Side-chain swaps in a minibinder against a Nudix hydrolase

The target is a bacterial Nudix hydrolase domain-containing protein.

Target sequence: MTLEPDVTQALGVRPSVSAVIFDQRGRLLLQQRSDGGQWGLPGGSVEIGESLAEAARREVLEETGLVVVVRRLIGVYSEPALQVVRYPTGHVWHYVNVCFECGATSGALTTCDETLDLRYFSPRRLPGTLLPNHRVRIADARAGRAAAFIR

Starting binder sequence: SEDFNAAAALIISMIRSNGGGLTVEEAVELARRKLAELPSLSEEDKRLFASVLLRYLRRKAAEAQ

Predicted structure:
């Protein structure tokens, strides 16, 4: 998927979540997406009847097999230059993303059919095919700031 | 906890088997019964696990249409 600079192409605005999960060595969990092979944070759309924290826990469990708790809000990401996204199907959405830092409490990594690979990466050696809007969230997660980012 | 891990394993197994040939309603009901057998699992966590399975299987059923 790619960033879409023409915001009028968007079919609508969708709420979404993403999760930054660090292991004991400070590496973060990324997933390789099957719809283009790019790496990104676990996450997805918020469904009717879910709180933001519920959506984050659900998406992480579905996509990675990990059970997590939400630890803090990293930021909210709505800037059109970074959040209007074109999928390979040609569909365009403007995502308002809420990014949490989460801690794994149990489970074992297992891929879903939408995920080619799951891997922990050093934040100093992120993959070159990392989604650019997710790179911003990862940098924010590591900034050492108590207040959440508003982007 | 061991009950939390058992619940996670159950739900992941059902997700990976796409409900094990059951309808969405049957699979979720079976999951709820098995989750109820885990005495230290909180009501909040039972709701989490059942909701994850329900939403996943509904989404997969909709994609098959």
């Amino acid at each position: 998927m790619t960033l879409e600079p023409d915001v009028t192409q968007a079919l609508g605005v969708r709420p979404s979540v993403s999760a930054v999960i660090f292991d004991q060595r400070g590496r973060l969990l990324l997933q390789q997406r099957s719809d283009g092979g790019q790496w990104g944070l676990p996450g997805g759309s918020v469904e009717i009847g879910e709180s933001l924290a519920e959506a984050a826990r659900r998406e992480v469990l579905e996509e990675t097999g990990l059970v997590v708790v939400v630890r803090r809000l990293i930021g909210v990401y709505s800037e059109p230059a970074l959040q209007v996204v074109r999928y390979p199907t040609g569909h365009v959405w403007h995502y308002v993303n809420v990014c949490f830092e989460c801690g794994a409490t149990s489970g074992a990594l297992t891929t879903c059919d939408e995920t080619l690979d799951l891997r922990y990466f050093s934040p100093r050696r992120l993959p070159g095919t990392l989604l650019p809007n997710h790179r911003v969230r990862i940098a924010d997660a590591r900034a050492g700031r108590a207040a959440a980012f508003i982007r | 906890s061991e009950d939390f891990n058992a619940a996670a394993a159950l739900i992941i197994s059902m997700i990976r088997s796409n409900g094990g040939g059951l309808t969405v309603e049957e699979a979720v009901e079976l999951a709820r019964r098995k989750l109820a057998e885990l005495p230290s699992l909180s009501e909040e966590d039972k709701r989490l696990f059942a909701s994850v399975l329900l939403r996943y299987l509904r989404r997969k059923a909709a994609e098959a249409q």

All structures and outcomes here are computed predictions, and none has been tested by experiment.

1. The starting binder is the first template, meaning the best design so far, on which each trial is built and against which it is judged. What does Asn5His+Arg55Asn do to it?

Result: The variant is predicted to bind worse, so the template stays. The swaps sit in the binder's first and third helices. Neither design can be placed reliably on the target, so contacts cannot explain the decline or assign it to one swap.

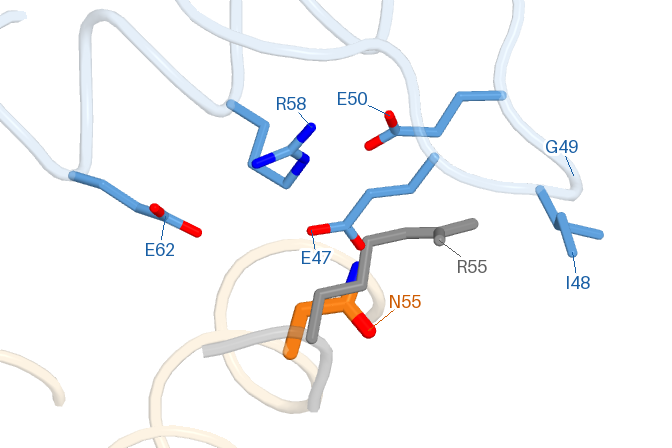
Arg55Asn near target Glu47, Glu50, Arg58 and Glu62, with the old side chain in gray, the new one in orange and target residues in blue. In every panel, a dashed line is a polar contact in that particular model; only those that persist from model to model count as bonds in the text.

2. How does the binder fare with Ile12Val, in its first helix?

Result: The modelled interface improves greatly, and this variant becomes the template. The binder now takes a well-defined position, with its Val12 resting against target Thr110. Valine is branched like isoleucine but one carbon smaller, so it may let the helix settle closer to the target. There are no trustworthy earlier contacts to check this against.

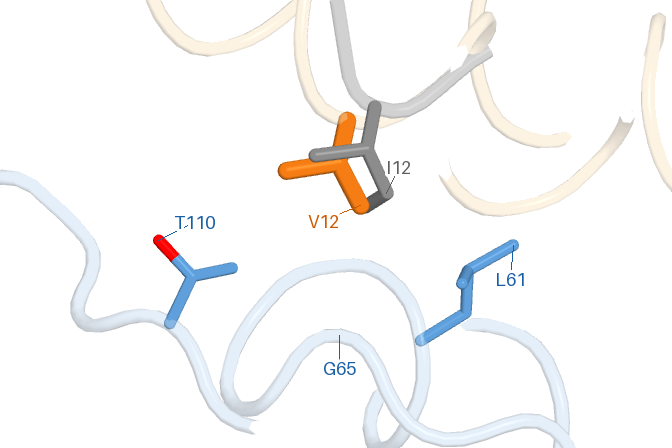
Ile12Val with target Leu61, Gly65 and Thr110.

3. What is the effect of Phe4Met, near the start of the same helix?

Result: The swap is expected to help and is carried forward. Methionine, like the phenylalanine before it, only grazes target Val67 and Ser106. Elsewhere, binder Arg55 gains a hydrogen bond to the backbone of target Gly49, while the backbone of binder Ser1 loses its hydrogen bond to target Ser106. A slimmer side chain may allow better seating overall, but the contacts at position 4 do not explain the gain.

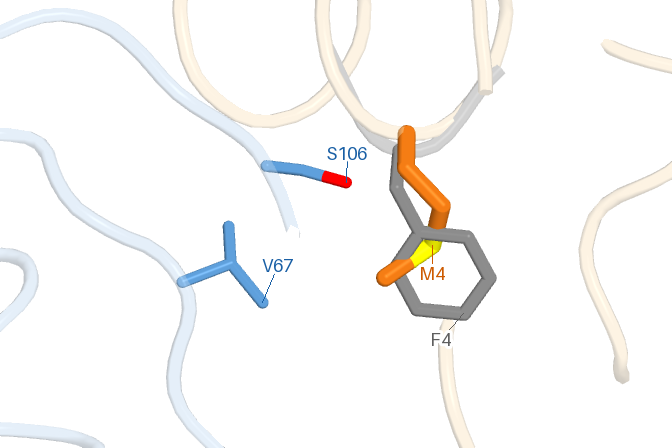
Phe4Met beside target Val67 and Ser106.

4. What happens with Val52Asp, in the binder's third helix?

Result: The modelled interface deteriorates, and Val52 stays. Valine lies against target Arg58 and Leu61. Aspartate keeps those contacts and adds a salt bridge to target Arg57, but the surroundings shift. Binder Ile11 and Val12 now meet target Leu61, and binder Leu48 meets target Glu54. Meanwhile, binder Val12 leaves target Thr110, and binder Arg55 loses its packing and salt bridge with target Glu47. A charge beside the target's nonpolar Leu61 probably costs more than the new pairing returns.

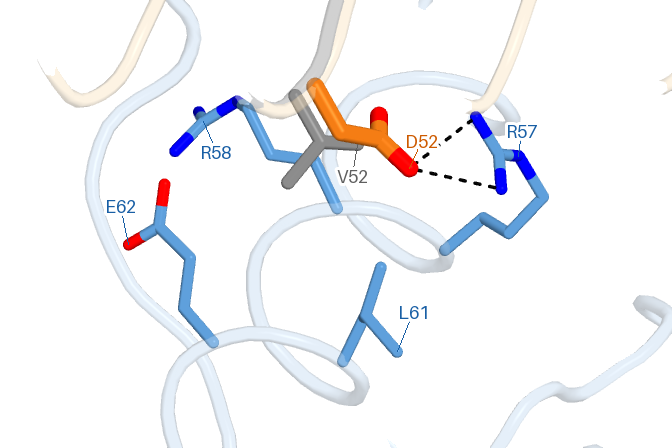
Val52Asp among target Arg57, Arg58, Leu61 and Glu62.

5. How does Phe49His+Val52Glu, also in the third helix, compare with the template?

Result: This pair is predicted to bind far worse and is dropped. In the template, binder Phe49 covers target Leu61 and Val67, and binder Val52 sits against target Arg58 and Leu61. The variant no longer has a dependable placement. Polar replacements plausibly spoil a hydrophobic patch, though the trial cannot divide the blame between them.

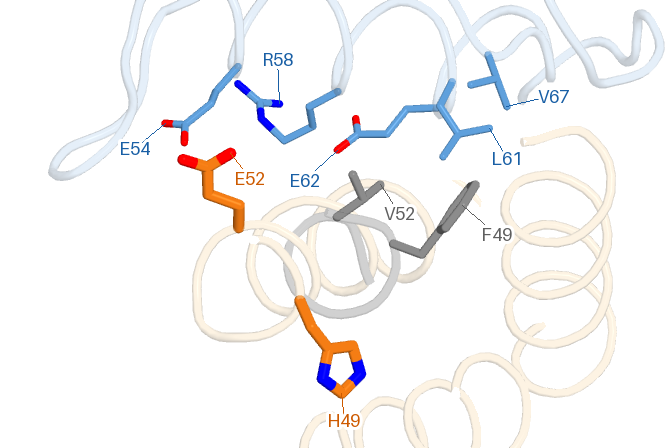
Phe49His+Val52Glu, overlaid on the template's pose, with target Glu54, Arg58, Leu61, Glu62 and Val67.

6. Farther along that helix, what follows from Arg55Asn+Arg59Tyr?

Result: The swaps are expected to hurt badly, and neither is kept. Binder Arg55 forms salt bridges with target Glu47 and Glu50 and hydrogen bonds to the backbone of target Ile48 and Gly49. Binder Arg59 pairs with target Glu47 and Glu62. In their place, Asn55 only leans on target Arg58, and Tyr59 just brushes target Glu114. This acidic region appears to suit long, positive side chains, despite the like charge of target Arg58 nearby.

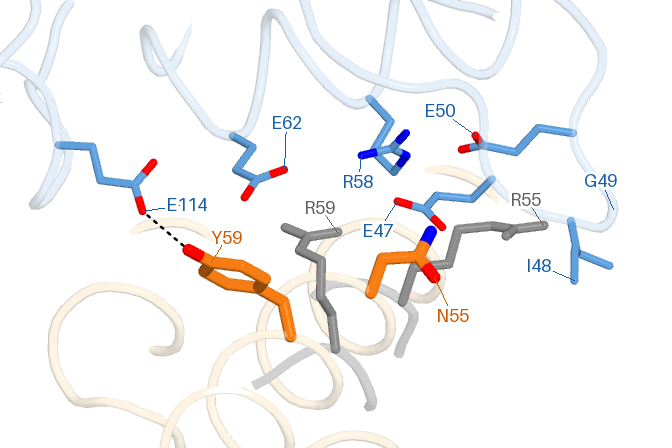
Arg55Asn+Arg59Tyr with target Glu47, Glu50, Arg58, Glu62 and Glu114.

7. What does Ile15Leu+Leu48Phe, spanning the first and third helices, do?

Result: The variant is predicted to bind better and becomes the template. Binder Leu15 lies against target Glu62, as isoleucine does. Where binder Leu48 reaches only target Arg57, Phe48 extends across target Arg57, Arg58 and Leu61. An aromatic ring can cover both a leucine and the nonpolar stems of arginines, which may explain the gain, although neither swap is tested alone.

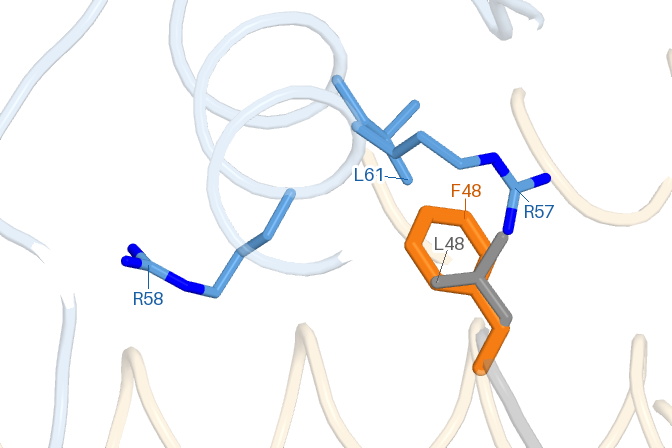
Leu48Phe with target Arg57, Arg58 and Leu61.

8. How does the template respond to Leu15Glu+Tyr56Arg, in the same two helices?

Result: The modelled interface deteriorates, so the template is unchanged. Binder Leu15 and Tyr56 both rest on target Glu62. Glu15 has no lasting contact, whereas Arg56 stays on target Glu62 and adds a salt bridge to target Glu114. Binder Lys60 loses its own bridge to that residue, and binder Arg55 loses its hydrogen bond to the backbone of target Gly49. Repulsion between the new glutamate and target Glu62 may contribute, but the swaps' effects cannot be separated.

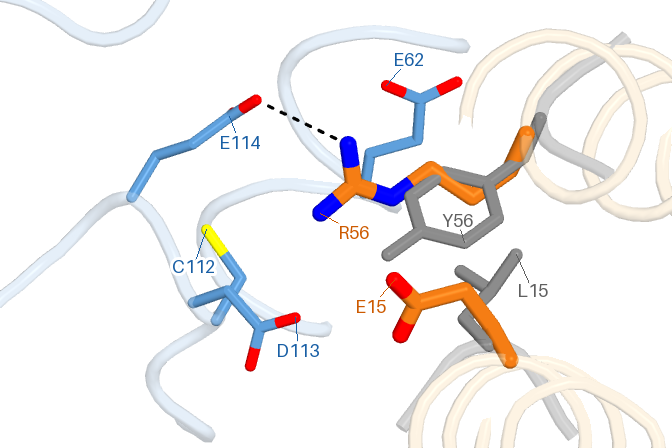
Leu15Glu+Tyr56Arg near target Glu62, Cys112, Asp113 and Glu114.

9. What comes of Ser1Asn, at the binder's amino terminus?

Result: Predicted binding is about the same, and Ser1 stays. Either residue only skims target Ser106. The salt bridge between binder Lys60 and target Glu114 disappears without a clear penalty, which suggests that it contributes little.

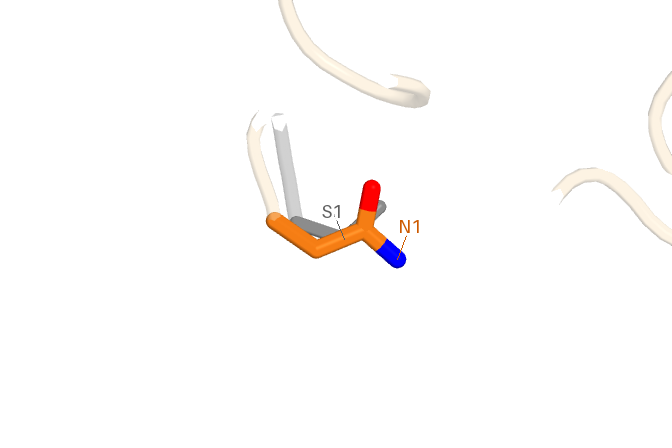
Ser1Asn, with no target residue near enough to draw.

10. What does Met4Thr do in the first helix?

Result: The modelled interface holds roughly steady, and the template keeps Met4. Threonine sits more fully against target Val67 and Ser106 than methionine does, and binder Asn5 gains contact with target Ser106. Closer packing here seems to bring little reward. Both residues are smaller than the original phenylalanine, so avoiding bulk may matter more.

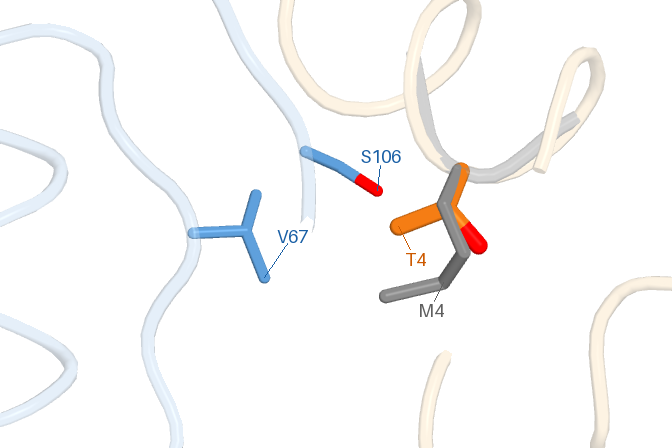
Met4Thr beside target Val67 and Ser106.

11. How does Arg32Glu, a charge reversal in the second helix, affect the design?

Result: It is expected to make little difference and is not adopted. Neither arginine nor glutamate makes a persistent contact with the target, which is probably why the sign of the charge hardly matters here.

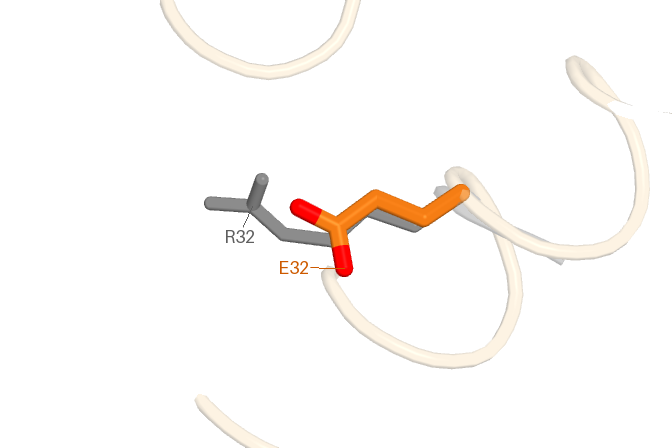
Arg32Glu, with no target residue within drawing range.

12. What is the outcome of Ala8Asp+Phe49Ser, in the first and third helices?

Result: The modelled interface deteriorates sharply, and the pair is discarded. In the template, binder Ala8 lightly touches target Leu61, Gly65, Val67 and Gly107, while binder Phe49 presses on target Leu61 and Val67. The variant cannot be positioned with confidence. Adding a charge and removing a ring at the same nonpolar surface could each do harm, and this trial alone cannot tell them apart.

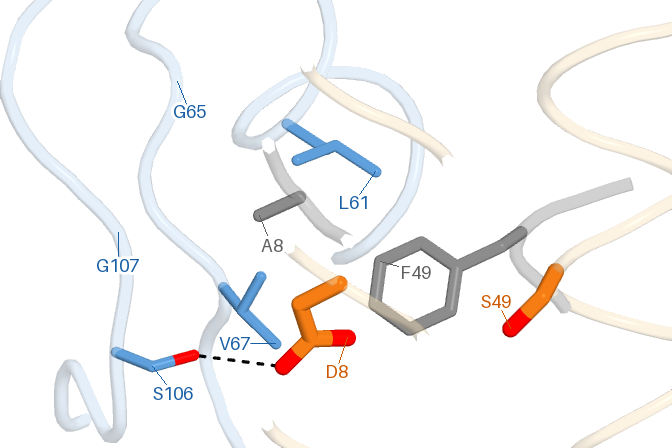
Ala8Asp+Phe49Ser with target Leu61, Gly65, Val67, Ser106 and Gly107.

13. How does Arg59Ile, late in the third helix, turn out?

Result: The variant is predicted to bind worse, so Arg59 remains. Isoleucine touches target Glu47 but cannot replace arginine's salt bridges to target Glu47 and Glu62. Binder Arg55 also loses its bridge to target Glu47. Any relief from removing a positive charge near target Arg58 is apparently too small to make up for the lost pairings.

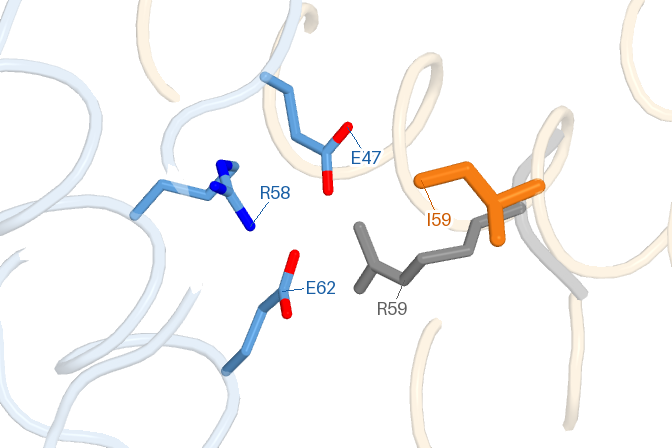
Arg59Ile near target Glu47, Arg58 and Glu62.

14. What does Arg32Glu+Leu54Arg, in the second and third helices, bring?

Result: Predicted binding is essentially unchanged, and the template stands. Neither position engages the target steadily, before or after. Since Arg32Glu is neutral alone, Leu54Arg appears neutral too. A residue can belong to a binding helix without being part of its binding face.

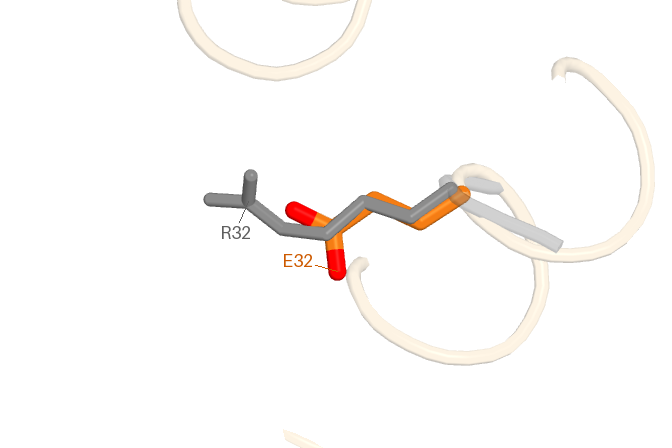
The Arg32Glu swap of this pair, with no target residue close enough to show.

15. What happens when the third helix carries Arg55Tyr?

Result: The swap is expected to hurt and is left behind. Tyrosine preserves the packing against target Glu47, Glu50 and Arg58, along with the hydrogen bond to the backbone of target Ile48. It gives up the salt bridges to target Glu47 and Glu50 and the hydrogen bond to the backbone of target Gly49. Filling the space seems insufficient without arginine's charge and hydrogen bond donors.

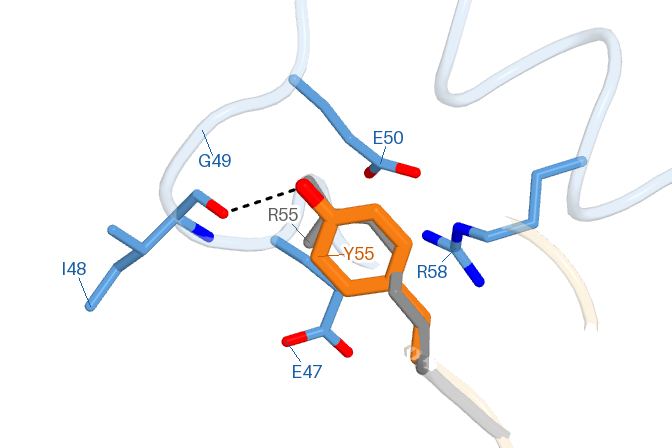
Arg55Tyr with target Glu47, Ile48, Gly49, Glu50 and Arg58.

16. Back in the first helix, how does Asn5Leu compare?

Result: The modelled interface is about as good as before, and Asn5 is retained. Asparagine hydrogen bonds to the backbone of target Gly107. Leucine instead rests against that glycine, while its own backbone hydrogen bonds to target Ser106. The two arrangements appear to be worth about the same.

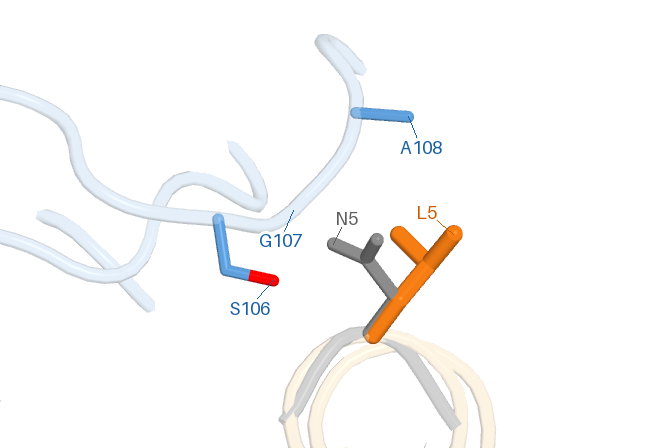
Asn5Leu beside target Ser106, Gly107 and Ala108.

17. What does Ala8Asp do on its own?

Result: This variant is predicted to bind worse, and Ala8 stays. In place of alanine's light contacts, aspartate sits against target Val67 and hydrogen bonds to target Ser106 and the backbone of target Gly107. Binder Val12 and Arg16 also gain contact with target Gly65 and Thr111, respectively. However, binder Leu15 leaves target Glu62, and binder Asn5 and Arg55 lose their hydrogen bonds to the target backbone at Gly107 and Gly49. The larger, charged residue may nudge the binder out of its favored seating. The decline is milder than in trial 12, suggesting that Phe49Ser adds harm of its own there.

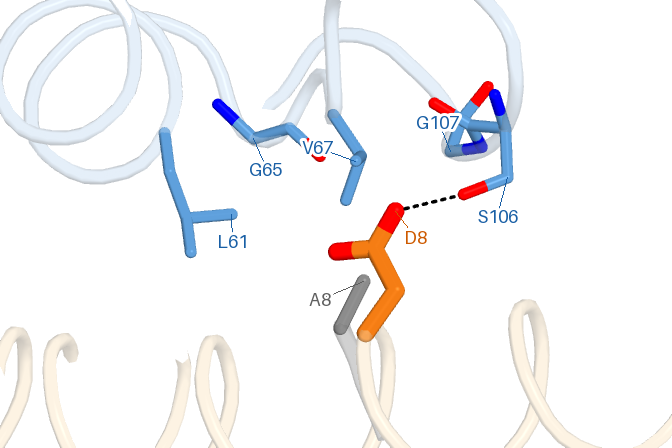
Ala8Asp among target Leu61, Gly65, Val67, Ser106 and Gly107.

18. How does the design fare with Arg55His in the third helix?

Result: The modelled interface deteriorates, and the template keeps Arg55. Histidine still lies against target Glu47, Glu50 and Arg58, but makes none of arginine's salt bridges or hydrogen bonds to the target backbone. Being shorter and mostly uncharged at neutral pH, it likely shares tyrosine's weakness of occupying the site without pairing with its acids.

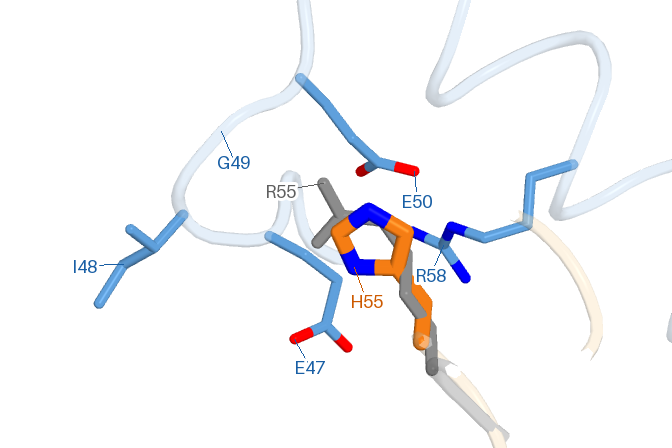
Arg55His with target Glu47, Ile48, Gly49, Glu50 and Arg58.

The best design overall is the template from trial 7, carrying Phe4Met+Ile12Val+Ile15Leu+Leu48Phe. It is predicted to bind far better than the starting binder, and its interface is modelled with confidence.

Final binder sequence: SEDMNAAAALIVSMLRSNGGGLTVEEAVELARRKLAELPSLSEEDKRFFASVLLRYLRRKAAEAQ

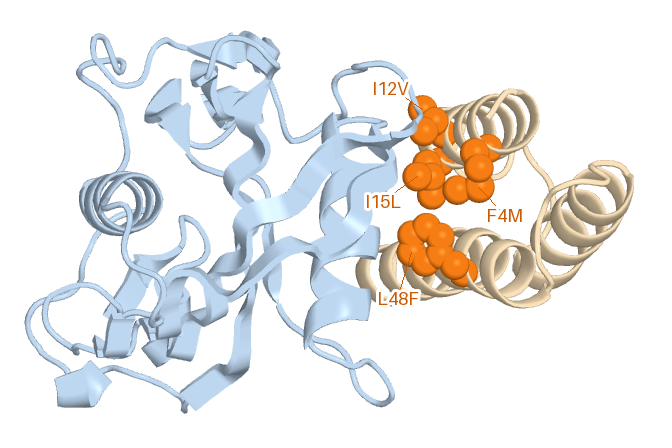
The whole final complex, with the target in pale blue, the binder in pale orange and the side chains that differ from the start as orange spheres.

Against this target, the predictions favor a third helix with a nonpolar patch followed by positive charges. Binder Phe48, Phe49 and Val52 together cover target Leu61 and the neighboring Arg57, Arg58 and Val67. Binder Arg55 and Arg59 pair with the acidic cluster of target Glu47, Glu50 and Glu62, and no variant replacing either arginine matches its template. Binder Leu15 and Tyr56 supply uncharged packing against target Glu62. Binder Arg16, which is never varied, touches target Cys112 and hydrogen bonds to the target backbone at Glu62, Thr110 and Thr111.

In the first helix, the predictions favor modest size: alanine over aspartate at binder position 8, valine over isoleucine at 12, and methionine or threonine over phenylalanine at 4. Binder positions 1, 32 and 54 tolerate the swaps tried, and position 5 accepts leucine. The predictions argue against acids at binder positions 8 and 52, and against uncharged residues at 55 and 59. On the evidence of paired swaps, they also disfavor polar residues at 49 and possibly an acid at 15. A new salt bridge or hydrogen bond is not expected to help merely by forming, especially if it weakens the hold of binder Arg55 on the target's acidic loop.